The target was a bacterial PemK/MazF family toxin from a type II toxin-antitoxin system.

Target sequence: MGTVPVGWYPKRGEVYIVHLDKPRPAIVLSVDPINKFALDVCVVGITTVEHKKFSMRVPIKKGDGNLNLDCWAKCDQVTTLEKTLLRYPAIGVLSIHTLTKIEEQVKICLGFI

Starting nanobody, numbered sequentially: QWQLVESGGGLVQAGGSLRLSCTASGFSFSTFSVGWYRQTAGNEREWVALIKVSGSTRYADSVKGRFTISRDNAKNTVYLQMNSLKPEDTAVYYCTALRLREEGIDLEEYWGQGTPVTVSS

Backbone model:
Amino acid sequence: MGTVPVGWYPKRGEVYIVHLDKPRPAIVLSVDPINKFALDVCVVGITTVEHKKFSMRVPIKKGDGNLNLDCWAKCDQVTTLEKTLLRYPAIGVLSIHTLTKIEEQVKICLGFI
Amino acid sequence: QWQLVESGGGLVQAGGSLRLSCTASGFSFSTFSVGWYRQTAGNEREWVALIKVSGSTRYADSVKGRFTISRDNAKNTVYLQMNSLKPEDTAVYYCTALRLREEGIDLEEYWGQGTPVTVSS
Repeated sequence: MGTVPVGWYPKRGEVYIVHLDKPRPAIVLSVDPINKFALDVCVVGITTVEHKKFSMRVPIKKGDGNLNLDCWAKCDQVTTLEKTLLRYPAIGVLSIHTLTKIEEQVKICLGFI
Repeated sequence: QWQLVESGGGLVQAGGSLRLSCTASGFSFSTFSVGWYRQTAGNEREWVALIKVSGSTRYADSVKGRFTISRDNAKNTVYLQMNSLKPEDTAVYYCTALRLREEGIDLEEYWGQGTPVTVSS
């Protein structure tokens, strides 16, 4: 969204509205040096659809990240986006507990562990 | 039908105060994150303040200490108290409400029509 403060960059664990085909929520996962200096950031999307047998999604409890519903991080869909598609300000910040679970699931999805 | 209506804008001298209101009809604010943005002619919108579902607040650096956002869920209304106003605060102020849509992967988002604020020196 529009004007941002001088020196702003998205931080790891922040939840943003991303301007795609329509506004959608996403979680910043890239590290802060990338977030500060690169054109792009890495994010994972959020969905309200549960897949109980599909362990590649990490649950996010209602209220975490200022999210109004139970939802899930799509850890198998790591995506690179231009920072200009993120709407300032962040709508919330995930708890460290939830962010850590997302990080671990992304590692699994990418074959690191 | 949904509607967000801002009110309380007007002309005020520098150093003065105004209180903006944003009232929702057709939906309840209680599950929404609510924010204020402002826009001057020829420029992009600038974020001003945010009140989260939890009740916690955030402010742009340019307004910290001078503006206060609050919500009254019983009246379905969010307020922006603007103190120590400066000519640089002159803009059209927009209220917005946002939450996850219950079914799907998109957002439920509403914007008001805007209320003009002019701060004279």

All structures and changes in binding described here were computed, not measured.

## Step 1: positions 31 and 99

Thr31 to Leu in CDR1, together with Arg99 to Thr in CDR3, reduced predicted binding. Arg99 had rested against the target's Asn68, which Thr31 only grazed. The variant could not be placed reliably on the target, and neither substitution could be blamed alone. The starting design remained the reference, the best design so far.

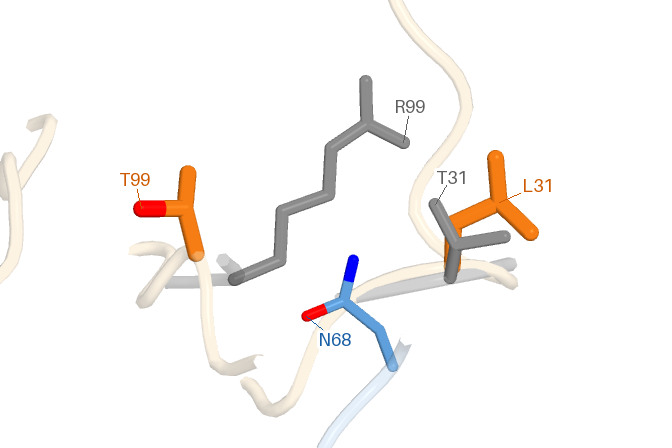
Thr31 to Leu and Arg99 to Thr are overlaid on the earlier pose near Asn68, with old side chains gray, new ones orange and target residues blue. Throughout, dashed lines are the polar contacts of just the one model drawn; the discussion ignores those that don't recur across predictions.

## Step 2: position 106

Asp106 to Phe, in CDR3, ranked worse and was dropped. The aspartate had lain against the target's Lys22 and formed a salt bridge with it. A large, uncharged ring probably suited this lysine less well, although the new binding geometry was too uncertain to confirm it.

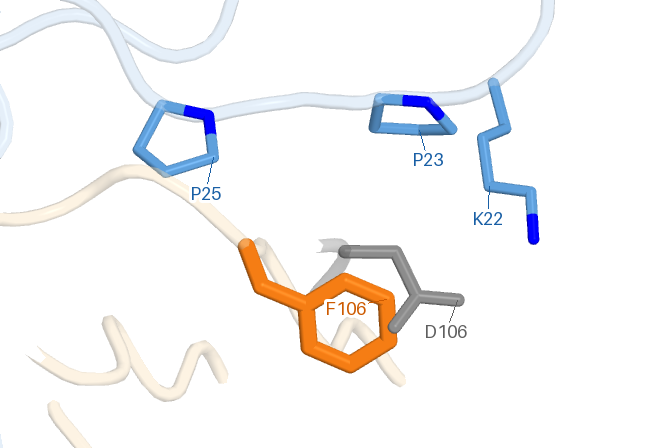
Asp106 to Phe is overlaid on the earlier pose beside target Lys22, Pro23 and Pro25.

## Step 3: position 100

The predicted effect of Leu100 to Tyr, in CDR3, was negative. Leucine had nestled among the target's Pro25, Leu67, Leu69 and Cys71, with a backbone hydrogen bond to Asn68. Tyrosine gave no dependable model of the complex, perhaps because it was too bulky or too polar for this hydrophobic patch. Leucine stayed.

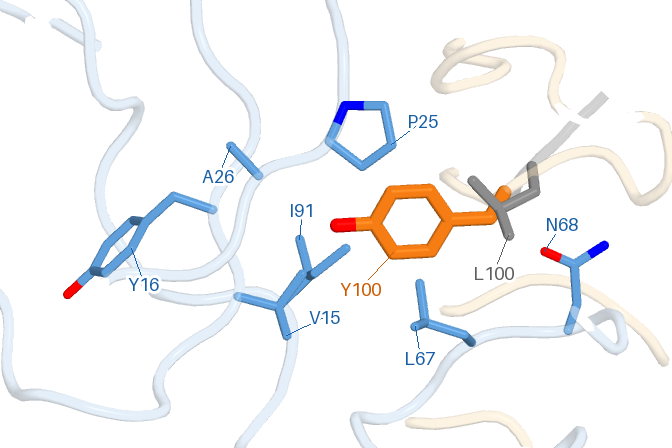
Leu100 to Tyr is overlaid on the earlier pose among target residues including Pro25, Leu67 and Asn68.

## Step 4: position 107

With Leu107 to Gln, also in CDR3, predicted binding was reduced. Leucine had covered Ile17, Pro23, Arg24 and Pro25 on the target's strands. The variant's placement was uncertain, but a polar amide would be expected to match isoleucine and proline surfaces poorly. The reference did not change.

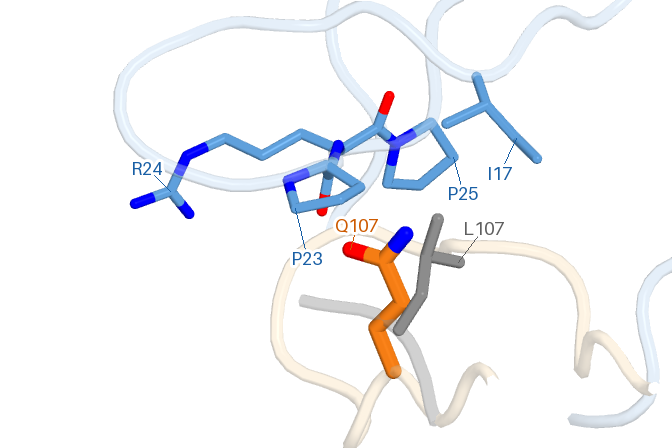
Leu107 to Gln is overlaid on the earlier pose against target Ile17, Pro23, Arg24 and Pro25.

## Step 5: position 107

Leu107 to Ile greatly improved predicted binding, and this variant became the reference. Isoleucine kept the contacts with target Ile17 and Pro23 but not those with Arg24 and Pro25. Elsewhere, the binder's Leu100 parted from target Leu69, and Asp106 lost both its packing and its salt bridge with target Lys22.

These losses did not explain the gain. Isoleucine is hydrophobic like leucine but branches closer to the backbone, so it may have favored an extended CDR3 conformation that suited the neighboring target strand.

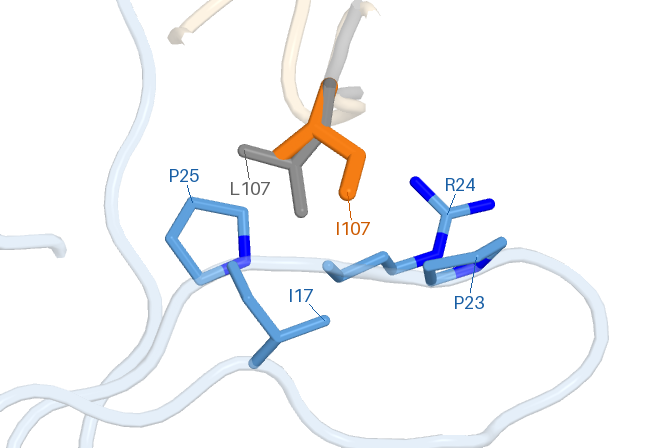
Leu107 to Ile is shown with target Ile17, Pro23, Arg24 and Pro25.

## Step 6: position 105

Ile105 to Pro, in CDR3, left predicted binding essentially unchanged. Isoleucine had leaned on the target's Arg24 and Thr47, whereas proline only brushed these and nearby Pro25, Ile46 and Lys74. Meanwhile, the binder's Leu100, Asp106 and Ile107 picked up contacts with target Leu69, Lys22 and Pro25, respectively, which may have compensated. Proline was not carried forward.

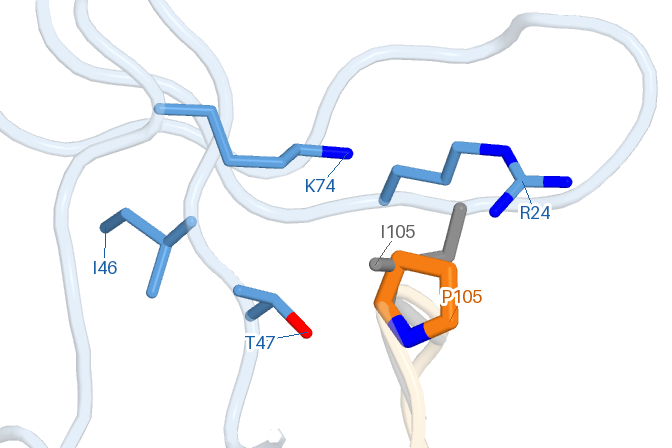
Ile105 to Pro is shown with target Arg24, Ile46, Thr47 and Lys74.

## Step 7: position 100

The modelled interface deteriorated with Leu100 to Ile. Isoleucine kept target Pro25, Leu67 and the backbone hydrogen bond to Asn68, and also packed against Asn68, but it no longer reached Thr48 or Cys71. The binder's Arg101 lost its backbone hydrogen bond to target Thr48, while Asp106 regained its salt bridge with target Lys22. Branching near the backbone apparently fitted this site less well, and leucine was retained.

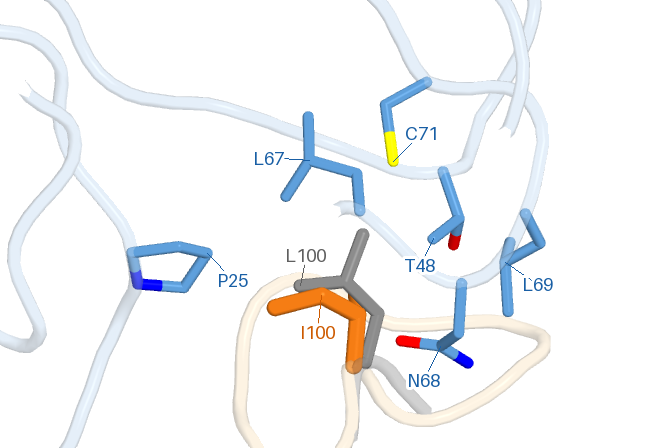
Leu100 to Ile is shown with target Pro25, Thr48, Leu67, Asn68, Leu69 and Cys71.

## Step 8: position 98

Leu98 to Tyr, in CDR3, had a large positive predicted effect. Leucine had touched only the target's Ile17, whereas tyrosine reached Ile91 as well. The binder's Tyr37, Leu100 and Asp106 also gained packing against target Arg87, Leu69 and Lys22, respectively. The longer, flat side chain probably helped by covering hydrophobic surface across both isoleucines. The new reference carried Tyr98 and Ile107.

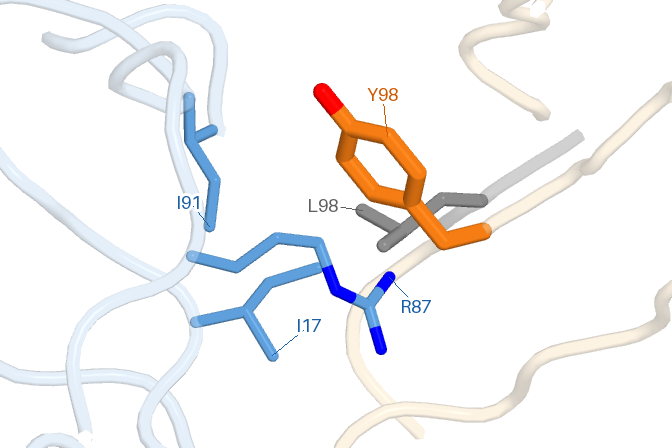
Leu98 to Tyr is shown with target Ile17, Arg87 and Ile91.

## Step 9: positions 101 and 105

Arg101 to Leu and Ile105 to Leu, both in CDR3, together ranked far worse and were discarded. Arg101 had made a backbone hydrogen bond to target Thr48, and Ile105 had sat against target Arg24 and Thr47. No trustworthy arrangement emerged for the variant, so the loss could not be traced to a particular contact or substitution.

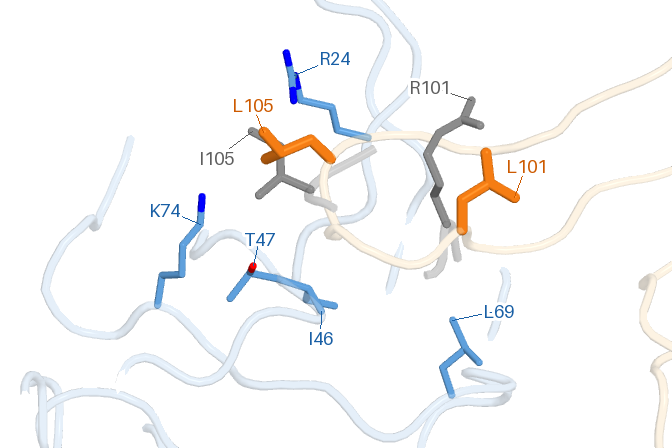
Arg101 to Leu and Ile105 to Leu are shown with target Arg24, Ile46, Thr47, Leu69 and Lys74.

## Step 10: position 100

Leu100 to Trp sharply reduced predicted binding. In the reference, leucine was surrounded by the target's Pro25, Thr48, Leu67, Asn68, Leu69 and Cys71. Like tyrosine before it, tryptophan left the binder without a well-defined position, suggesting that the site had little room for a large aromatic ring. The reference stood.

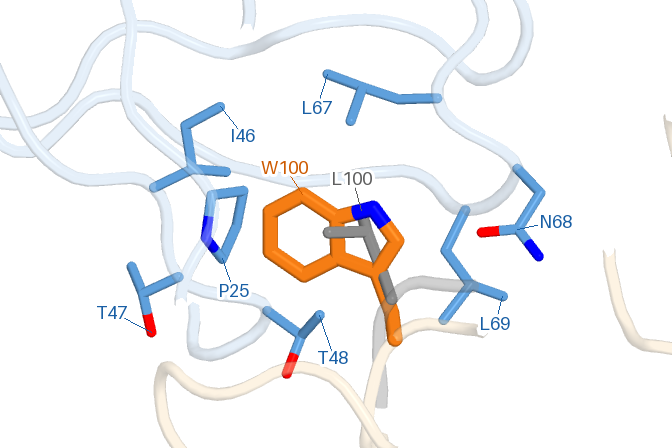
Leu100 to Trp is shown among target residues including Pro25, Thr48, Leu67 and Leu69.

## Step 11: position 106

For Asp106 to Leu, the predicted effect was negative. Leucine kept the contact with target Lys22 and added Arg24. Elsewhere, the binder's Tyr37 gained a hydrogen bond to target Arg87, and Glu102 lost touch with target Leu69. Although the reference had no salt bridge here, an acidic side chain may still have suited the positively charged surroundings better than a hydrophobic one. Aspartate was kept.

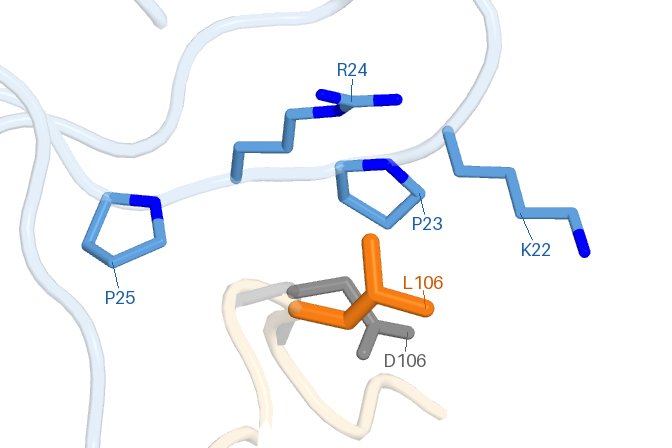
Asp106 to Leu is shown with target Lys22, Pro23, Arg24 and Pro25.

## Step 12: position 100

Leu100 to Asn made the modelled interface deteriorate markedly and was rejected. Asparagine held on to target Leu67 and Leu69 but lost Pro25, Thr48, Cys71 and Asn68, including the backbone hydrogen bond. A backbone hydrogen bond to target Thr48 also shifted from the binder's Glu103 to Glu102. Asparagine branches as leucine does, so the result suggested that this site needed hydrophobic character as well as shape.

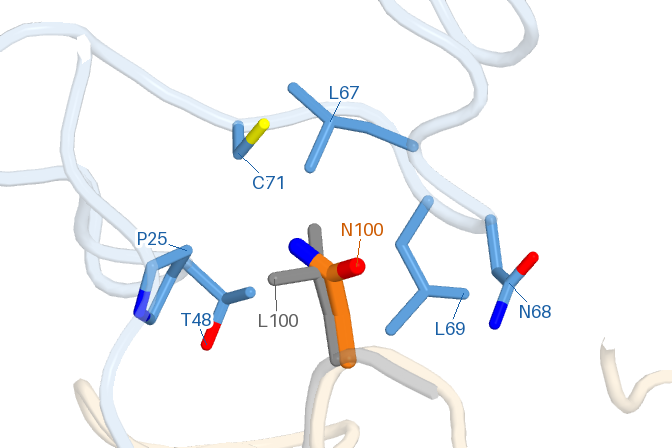
Leu100 to Asn is shown with target Pro25, Thr48, Leu67, Asn68, Leu69 and Cys71.

## Step 13: positions 98 and 106

Combining Tyr98 to Ile with Asp106 to Glu strongly reduced predicted binding. Isoleucine retained target Ile17 but lost Ile91, while glutamate stayed against target Lys22 and formed a salt bridge. Among other shifts, the binder's Tyr37 and Leu100 lost their packing against target Arg87 and Leu69, respectively.

Given step 8, removing the tyrosine was a plausible cause, but glutamate was never tested alone and may have contributed. Neither substitution was kept.

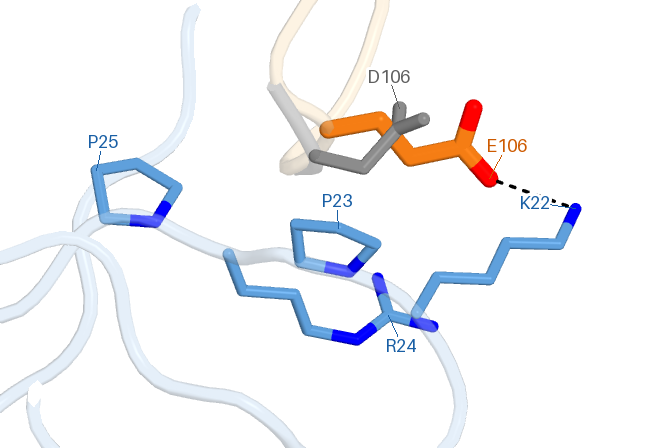
Asp106 to Glu is shown with target Lys22, Pro23, Arg24 and Pro25.

## Step 14: positions 103 and 104

The CDR3 pair Glu103 to Asp and Gly104 to Tyr ranked far worse, leaving the reference in place. Both positions kept backbone hydrogen bonds to target Thr48, but the bond from position 104 to target Thr47 disappeared. The binder's Glu102 also left target Leu69, while Trp111 met target Arg87. Glycine may have allowed a backbone shape that tyrosine could not easily adopt, though the two substitutions were not separated.

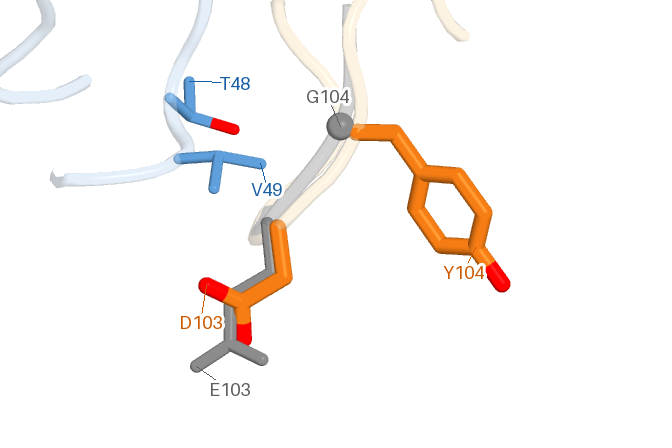
Glu103 to Asp and Gly104 to Tyr are shown with target Thr48 and Val49.

## Step 15: position 99

Predicted binding was reduced by Arg99 to Asn. Both side chains lay against the target's Asn68, and the only contact lost was between the binder's Glu102 and target Leu69. The contacts therefore offered little explanation. Arginine remained.

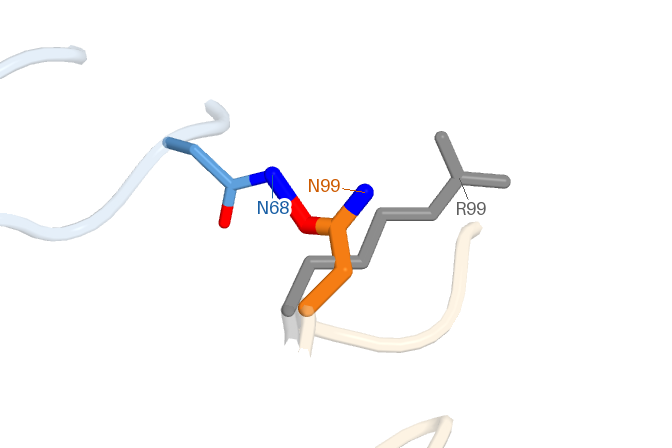
Arg99 to Asn is shown with target Asn68.

## Step 16: positions 52 and 109

With Lys52 to Phe in CDR2 and Glu109 to Asn in CDR3, the modelled interface improved. Phenylalanine rested on target Asn66 as lysine had, and asparagine replaced the salt bridge to target Arg87 with a hydrogen bond. The binder's Ser33 lost its hydrogen bond to target Asn66, and Tyr37 its packing against target Arg87.

The ring may have offered Asn66 a broader, less flexible surface, but the contacts did not clearly account for the gain, and neither substitution could be credited alone. Both entered the reference.

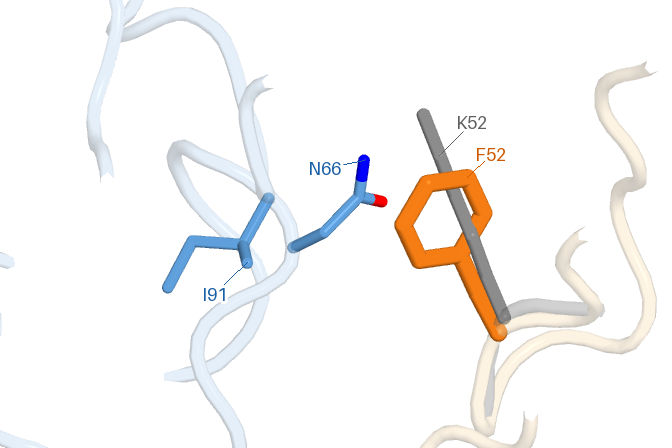
Lys52 to Phe is shown with target Asn66 and Ile91.

## The resulting design

The best design overall carried Lys52 to Phe, Leu98 to Tyr, Leu107 to Ile and Glu109 to Asn. It ranked far better than the start, and its interface was predicted with confidence.

Final sequence: QWQLVESGGGLVQAGGSLRLSCTASGFSFSTFSVGWYRQTAGNEREWVALIFVSGSTRYADSVKGRFTISRDNAKNTVYLQMNSLKPEDTAVYYCTAYRLREEGIDIENYWGQGTPVTVSS

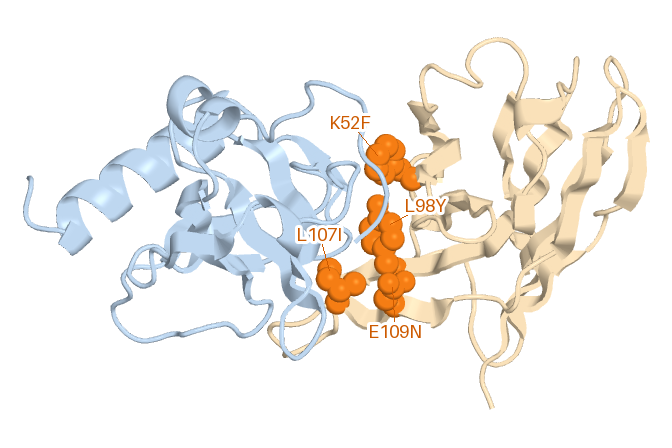
The whole final complex is shown with the target pale blue, the binder pale orange and the side chains that differ from the start as orange spheres.

## What the predictions favored

CDR3 carried most of the modelled interface, and the clearest preferences concerned side-chain shape against hydrophobic surface. The predictions favored tyrosine at 98, spanning target Ile17 and Ile91, and leucine at 100, amid target Pro25, Leu67 and Cys71. At 107 they favored isoleucine, which in the final model covered target Ile17 and Pro23 through Pro25 and made a backbone-to-backbone hydrogen bond with Pro23.

Around this core, the binder's Arg101, Glu103 and Gly104 made backbone hydrogen bonds to target Thr48. Position 105 accepted isoleucine or proline, aspartate was preferred at 106 beside target Lys22, and arginine was preferred at 99. Phe52 and Asn109 were favored as a pair. The framework residues Tyr37, Glu44, Arg45, Trp47 and Trp111 met the target's N-terminus and its loop from Arg87 through Pro89, but were never varied.

The predictions argued against tyrosine, tryptophan, isoleucine or asparagine at 100, a polar amide at 107 and hydrophobic residues at 106. They also suggested caution in replacing Arg101 or Gly104, although that evidence came only from paired substitutions. Salt bridges to target Lys22 and Arg87 appeared dispensable, and the largest predicted gains came from changing the side chains that met the surface around target Ile17.